User: How can a nanobody grip a surface where acidic side chains sit among polar loops and exposed aromatic rings? The target is a winged helix-turn-helix transcriptional regulator from Bacillota.

Target: MNLTDIFKMLTDDTRIRLLNILSENQLCVCEVQAVLDISQTNASKHLNKLKAAGLITDEKKSQWSYYYLNDSFWEKNQYLYQYLKEQWHTEDRYINDQKNLKEYISKNIDCTFILK

Starting nanobody: DVQLVESGGGLVQPGGSLRLSCAASGRTISRHSFGWFRQAPGKAREFVVAINRSGSTSDAVSLEGRFTISRDNAKNTVYLQINSLRPEDTAVYYCASTRRKTLRLSSSASTFFYWGQGTLVTVSS

Folding the sequences together gives this model.
């Protein structure tokens, strides 16, 4: 993927928010929905775009895909990763998303319980 | 590929102590959080204790602090120290890991993606 394609992935607010909450955690689409307060369709669309572009990957457990950052991509693009981390720790939107993520995780809720 | 290998199980007397080890390997394994679970005969697998990437720990309150997790990132090894052993601690003990950095309040087995084979601890009466 060339430089322009990378920046095109980063021009969407939702995709930047997804990368932020996935930067240190592995999440399924239901958890992404709850943390970002977005629809399943919107979450799935952007997760699939990030996965197809190679910025994130997933693993299946039971019937659910759990997404996380693609280590190979971010190791090759370490300065981009550090820049994003600086912005995520500075702007209120991303700080709030991280707070919501921590609160969500503390409740011991996962995708298997959400479906019930 | 993440691999977790437990060792150190065996037969111990009530009131004794035991240290279990979990040798961990894999790409970026040092960024994983780890947990110990156990399964007694005829019982469901239950959470014992966990440690996140930063070294913060959480434990099952019912175990009264007798179980301590630690990690040695230089050796990629996670330990479970079990003190004041009781016959009801007899179980297969499992090491598990996840890419989640934060493990707060409780840990469900469904949060952990990688599991070891288990090591048997028997506390003789």
């Amino acid at each position: 993927m060339n430089l322009t394609d990378i920046f095109k992935m980063l021009t969407d607010d939702t995709r930047i928010r997804l990368l932020n909450i996935l930067s240190e955690n592995q999440l399924c689409v239901c958890e992404v929905q709850a943390v970002l307060d977005i629809s399943q369709t919107n979450a799935s669309k952007h997760l699939n775009k990030l996965k197809a572009a190679g910025l994130i990957t997933d693993e299946k457990k039971s019937q659910w895909s759990y997404y996380y950052l693609n280590d190979s991509f971010w190791e090759k693009n370490q300065y981009l990763y550090q820049y994003l981390k600086e912005q995520w720790h500075t702007e209120d939107r991303y700080i709030n998303d991280q707070k919501n993520l921590k609160e969500y995780i503390s409740k011991n809720i996962d995708c298997t319980f959400i479906l019930k | 590929d993440v691999q977790l290998v437990e060792s150190g199980g065996g037969l111990v007397q009530p009131g004794g102590s035991l240290r279990l080890s979990c040798a961990a390997s894999g790409r970026t394994i040092s960024r994983h959080s780890f947990g110990w679970f156990r399964q007694a005969p005829g019982k469901a697998r239950e959470f014992v204790v966990a440690i996140n990437r930063s070294g913060s720990t959480s434990d099952a309150v019912s175990l009264e602090g007798r179980f301590t997790i630690s990690r040695d990132n230089a050796k990629n090894t996670v330990y479970l120290q079990i003190n004041s052993l009781r016959p009801e601690d007899t179980a297969v003990y499992y090491c598990a890991s996840t890419r989640r950095k934060t493990l707060r309040l409780s840990s469900s087995a469904s949060t952990f993606f990688y599991w070891g084979q288990g090591t048997l601890v028997t506390v003789s009466s």

Advisor: Burying polar groups costs them their water, so the binder must offer replacement partners. All structures and binding effects here are computed estimates, untested by experiment. Numbering is sequential along each chain, not an antibody scheme.

Initially, the binder's CDR1 meets the target's helical D71 and E75, while CDR3 spans the loop around Q26 and the strand residues E59, K61, Y66 and Y68. Each variant is compared with the baseline, the best design so far.

User: Suppose I claim that K101→Q with T111→H would impair recognition of the target. True?

Advisor: Not true; predicted recognition improves, and this becomes the baseline. Binder Q101 gives up lysine's salt bridge to target E24, but still rests against it, keeps its backbone bond to N25 and adds a hydrogen bond between its own backbone and E24's. Binder T111 only grazed target K61, whereas histidine bonds to the backbone of I109. Either mutation could supply the gain.

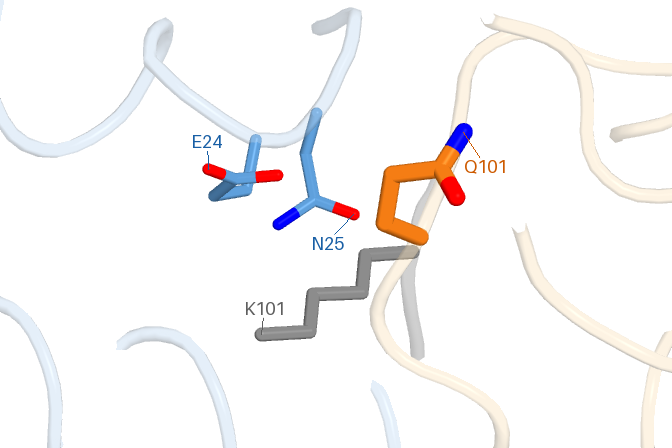
K101→Q beside target E24 and N25, with the old side chain gray, the new one orange and target residues blue. Here and below, any dashes link polar atoms that lie close in one sampled model; the text goes by what most predictions agree on, which may be fewer bonds.

User: Do Q101→N and S110→D make this a weaker binder?

Advisor: Yes, a weaker binder is predicted. The shorter amide at 101 keeps the bond to target N25 but loses its hold on E24. Binder S110 had hydrogen bonds to target K61 and D110; aspartate loses both and brings negative charge close to the target's own aspartate.

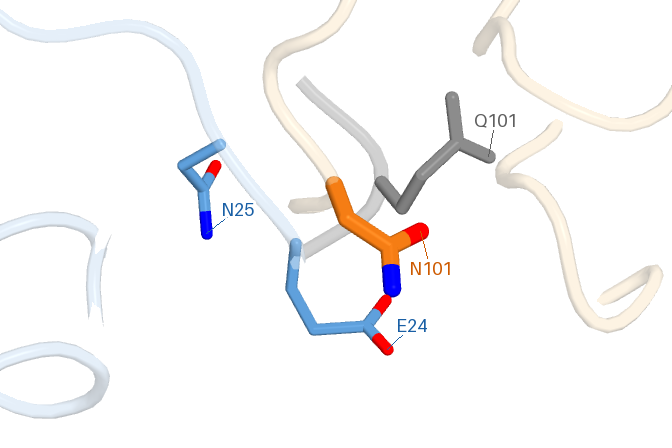
Q101→N with target E24 and N25.

User: Would ordering S110→N with Y114→S give me a better binder?

Advisor: No, a worse one is expected. Asparagine at binder 110 also loses serine's bonds, despite being neutral. Binder Y114 lay against target E59 and hydrogen-bonded to it, while serine hardly reaches it. Both losses may matter.

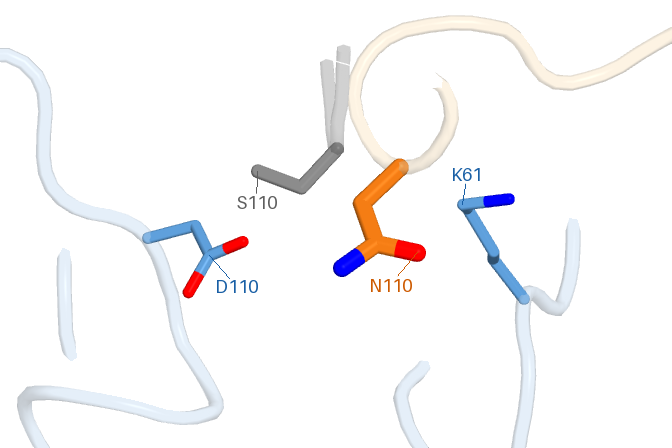
S110→N with target K61 and D110.

User: Would you expect T98→I and T102→G to help the binder engage?

Advisor: No, they should hinder engagement in the model. Isoleucine still touches target Q26 but lacks the hydroxyl for threonine's hydrogen bond. Glycine at 102 loses two bonds to target N25 and most contact with I105. Small polar side chains seem suited to this amide-bearing target loop.

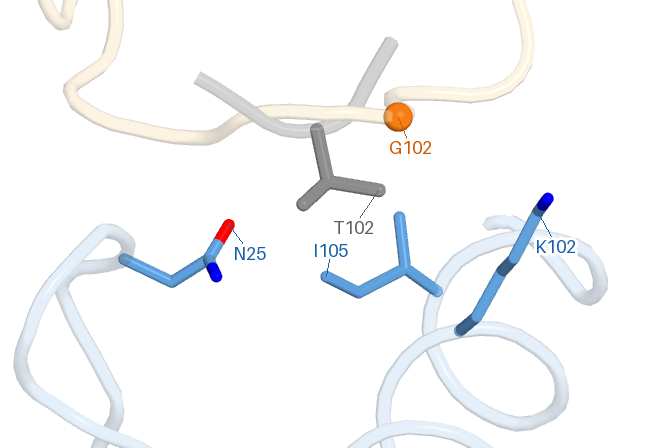
T102→G with target N25, K102 and I105.

User: Is S110→D alone expected to keep, gain or lose binding?

Advisor: It is predicted to lose binding. Serine's bonds to target K61 and D110 disappear, and binder T98 and R99 lose bonds to target Q26. This mutation is therefore unfavorable by itself, plausibly because aspartate cannot donate a hydrogen bond as serine's hydroxyl does.

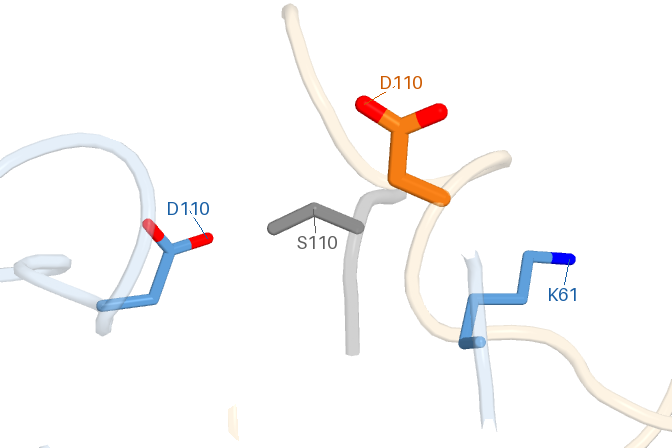
S110→D with target K61 and D110.

User: Is R100→N with F113→T something I'd regret ordering, binding-wise?

Advisor: Probably; predicted binding gets far worse, with no reliable placement of the binder. Its R100 formed a salt bridge with target E31 and bonded to the Q26 backbone, while F113 nestled among Q26, E59, K61 and Y66. The shorter replacements presumably supply neither the charge nor the bulk.

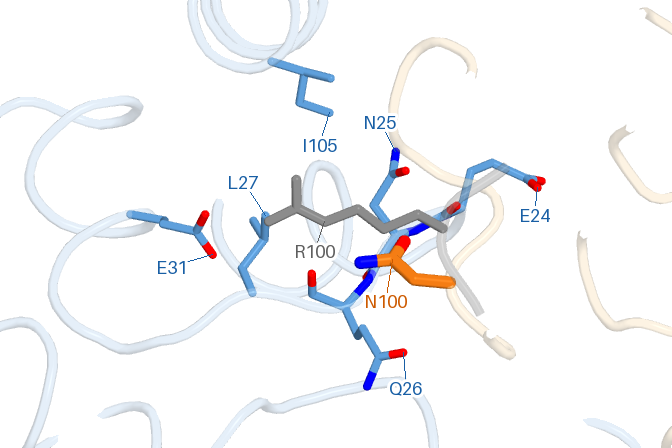
R100→N laid onto the earlier design's pose, near target N25, Q26 and E31.

User: F112→T would impair recognition. True?

Advisor: True, recognition is predicted to suffer. Binder F112 bonded to target K61 through its backbone. With threonine the pose shifts, that bond gives way to contact with target Y66 and D110, and bonds to N25 and Q26 are rearranged. The contacts do not explain why the ring matters; it may help shape CDR3.

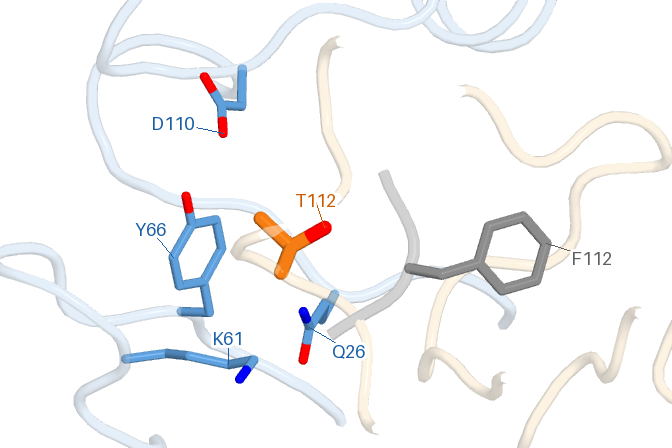
F112→T with the old binder laid onto the new pose, near target K61, Y66 and D110.

User: Do F112→G and F113→L weaken the binder?

Advisor: Yes, the prediction is a weaker binder, again with a shifted pose. Glycine only brushes the target, and binder L113 takes over the backbone bond to target K61 instead of filling F113's site. That suggests the loop slips, though the mutations' separate effects are unresolved.

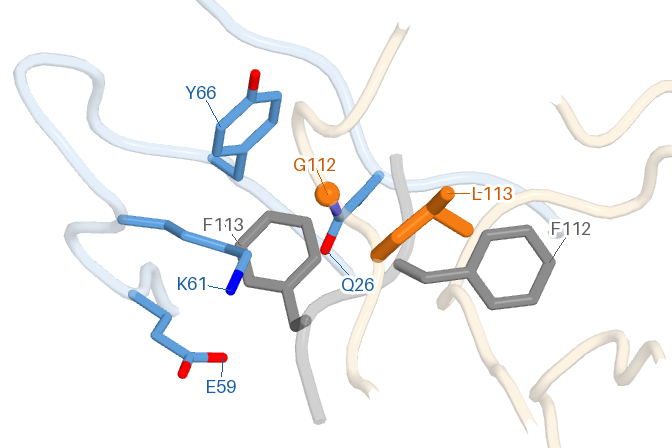
F112→G and F113→L with target Q26, E59, K61 and Y66.

User: Would ordering S106→R with Y114→I get me a better binder?

Advisor: No, a far worse one is predicted, and its docking is uncertain. Binder S106 made only marginal contact with target N108, so arginine removes little but might crowd the loop. Isoleucine at 114 lacks the ring and hydroxyl that met target E59. Either could be responsible.

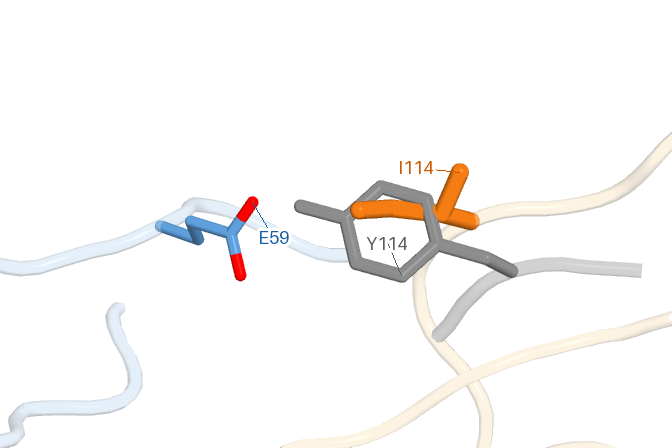
Y114→I with target E59.

User: Would you expect R31→F and R99→L to help engagement?

Advisor: No, they are expected to hinder it severely, leaving no dependable model of the complex. Binder R31 formed salt bridges with target D71 and E75. Binder R99 also paired with D71 while lying against Q26 and Y68. Hydrophobic replacements would leave that acidic patch without two of its positive partners.

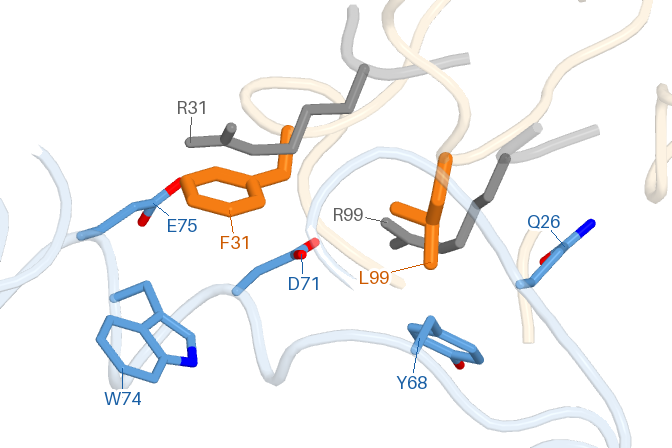
R31→F and R99→L with target Q26, Y68, D71 and E75.

User: Should R104→Q with F113→L keep, gain or lose binding?

Advisor: It is predicted to gain binding, and becomes the baseline. Leucine retains all of phenylalanine's neighbors, target Q26, E59, K61 and Y66, so an aromatic ring seems unnecessary at 113. Binder Q104 makes less contact than arginine did with target I105 and S106. Elsewhere, binder R100 and H111 gain contacts with target Q26, which may explain the improvement better than either side chain does.

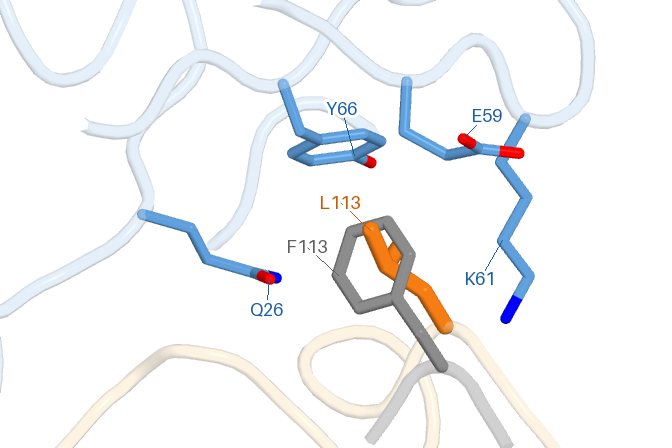
F113→L with target Q26, E59, K61 and Y66.

User: Would I regret ordering T28→L with R31→F?

Advisor: Probably; computed binding gets much worse, and no trustworthy pose emerges. Binder T28 hydrogen-bonded to target D71, and R31 paired with D71 and E75. Neither replacement side chain can satisfy a carboxylate. R31→F has now appeared in two large declines, though never alone.

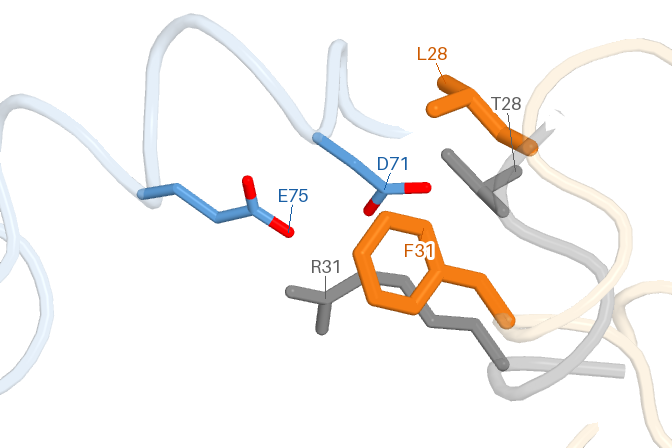
T28→L and R31→F with target D71 and E75.

User: S108→R with S110→Q would impair recognition. True?

Advisor: Not true; modeled recognition improves, and the baseline takes both. Binder S108 offered just a backbone bond to target N108, whereas arginine bonds to that residue's backbone and stretches along target N108, I109 and D110. Binder Q110 trades serine's bond to target D110 for one to Y66, and touches both. Its extra reach may be what asparagine and aspartate lacked.

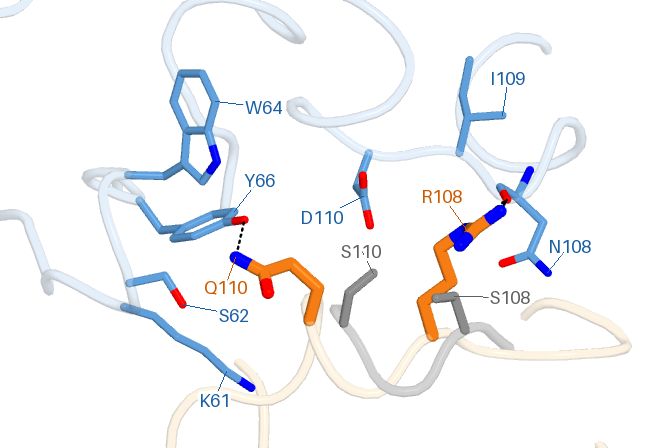
S108→R and S110→Q with target Y66, N108, I109 and D110.

User: Does L113→I make this a weaker binder?

Advisor: Yes, weaker by prediction. Isoleucine keeps contact with target K61 and Y66 but loses Q26 and E59, and binder R99 and R100 also lose contacts with Q26. Since the two side chains are isomers, shape is the likely cause: isoleucine branches next to the backbone, unlike leucine or phenylalanine.

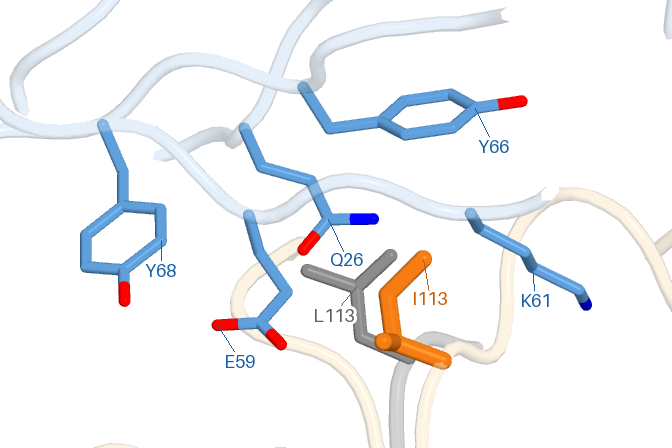
L113→I with target Q26, E59, K61 and Y66.

User: Would ordering T98→P with T102→G give me a better binder?

Advisor: No, the prediction is far worse, with no convincing binding mode. The mutations remove the binder threonines that bonded to target Q26 and N25. Proline also restricts the backbone while glycine loosens it, which may distort CDR3.

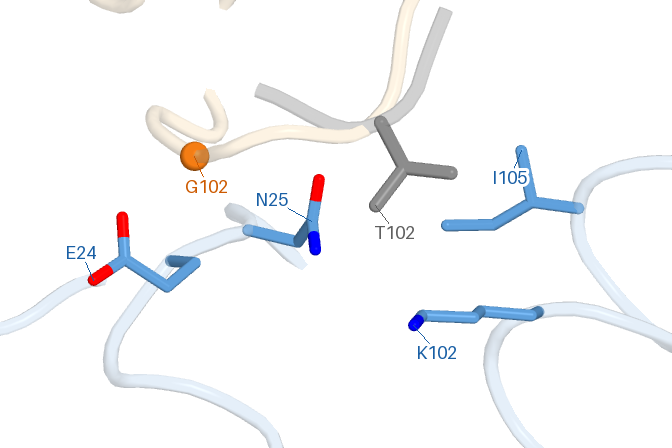
T102→G laid onto the earlier design's pose, near target N25 and I105.

User: Would you expect Y114→W to help the binder engage?

Advisor: Yes, it is predicted to help, and it joins the baseline. By now binder Y114 rests against target E59 and hydrogen-bonds to Y68. Tryptophan gives up that bond but lies against both residues. A broad ring seems more valuable here than a hydroxyl, consistent with the declines involving serine and isoleucine.

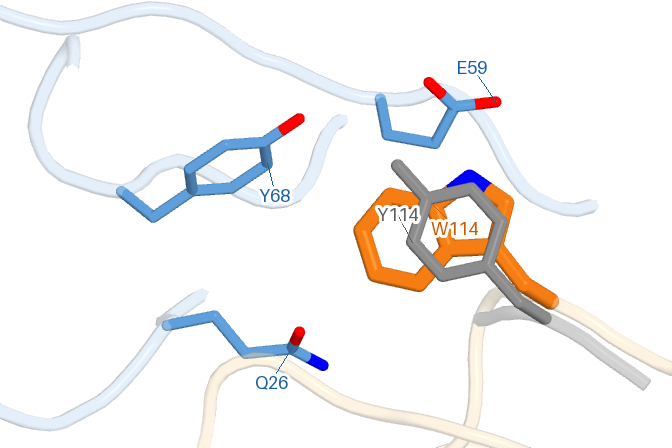
Y114→W with target Q26, E59 and Y68.

User: Is Q101→V with R108→A expected to keep, gain or lose binding?

Advisor: It is expected to lose binding. Valine preserves glutamine's contacts with target E24 and N25, whose hydrogen bonds use the binder's backbone. Alanine forfeits arginine's grip on target N108, I109 and D110, including a salt bridge that the baseline makes with D110. Binder Q110 and H111 lose hydrogen bonds too, so R108→A is the likelier cause.

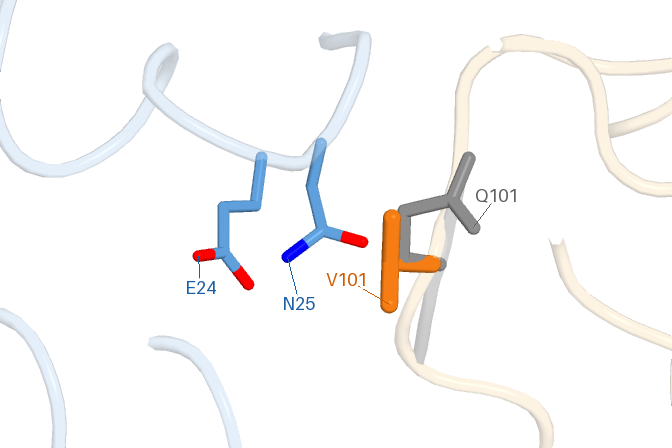
Q101→V with target E24 and N25.

User: Is T28→N with F112→R something I'd regret ordering?

Advisor: Probably; predicted binding falls sharply, and the binder's position becomes uncertain. Asparagine may not reproduce threonine's fit and hydrogen bond to target D71. Arginine replaces the phenylalanine whose backbone held target K61, and its charge may be unwelcome near that lysine. Their separate effects are unknown.

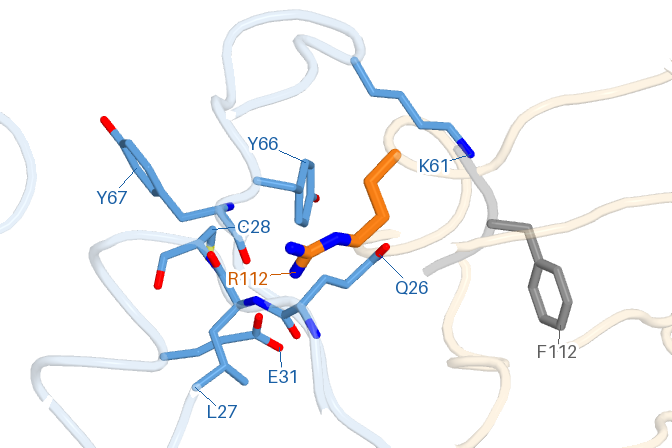
F112→R laid onto the earlier design's pose, near target Q26, E31, K61 and Y66.

User: Which design comes out best overall?

Advisor: The one carrying K101→Q, R104→Q, S108→R, S110→Q, T111→H, F113→L and Y114→W. It is predicted to bind far better than the start, with a confidently modeled interface.

Final nanobody: DVQLVESGGGLVQPGGSLRLSCAASGRTISRHSFGWFRQAPGKAREFVVAINRSGSTSDAVSLEGRFTISRDNAKNTVYLQINSLRPEDTAVYYCASTRRQTLQLSSRAQHFLWWGQGTLVTVSS

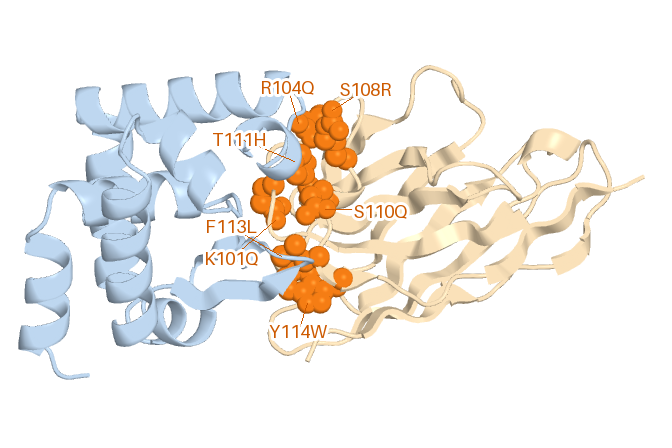
The whole final complex, with the target pale blue, the binder pale orange and side chains that differ from the start as orange spheres.

User: What does this target want from a binder?

Advisor: The predictions favor positive and polar partners for its acids: binder R27 for target E75, T28, R31 and R99 for D71, R100 for E31, and R108 for D110. The target loop from E24 to Q26 takes hydrogen bonds from binder T98, T102 and the backbone between them, with no charge needed at 101. Binder H111 bonds to the backbone of target I109, and Q110 reaches Y66. Against the target's strands, the predictions favor leucine or phenylalanine at binder 113 and a broad aromatic ring at 114, with F112 retained.

Single mutations argue against aspartate at binder 110, threonine at 112 and isoleucine at 113. Paired mutations argue, less decisively, against hydrophobic residues facing target D71, losing binder R100 or R108, and replacing the threonines at 98 and 102.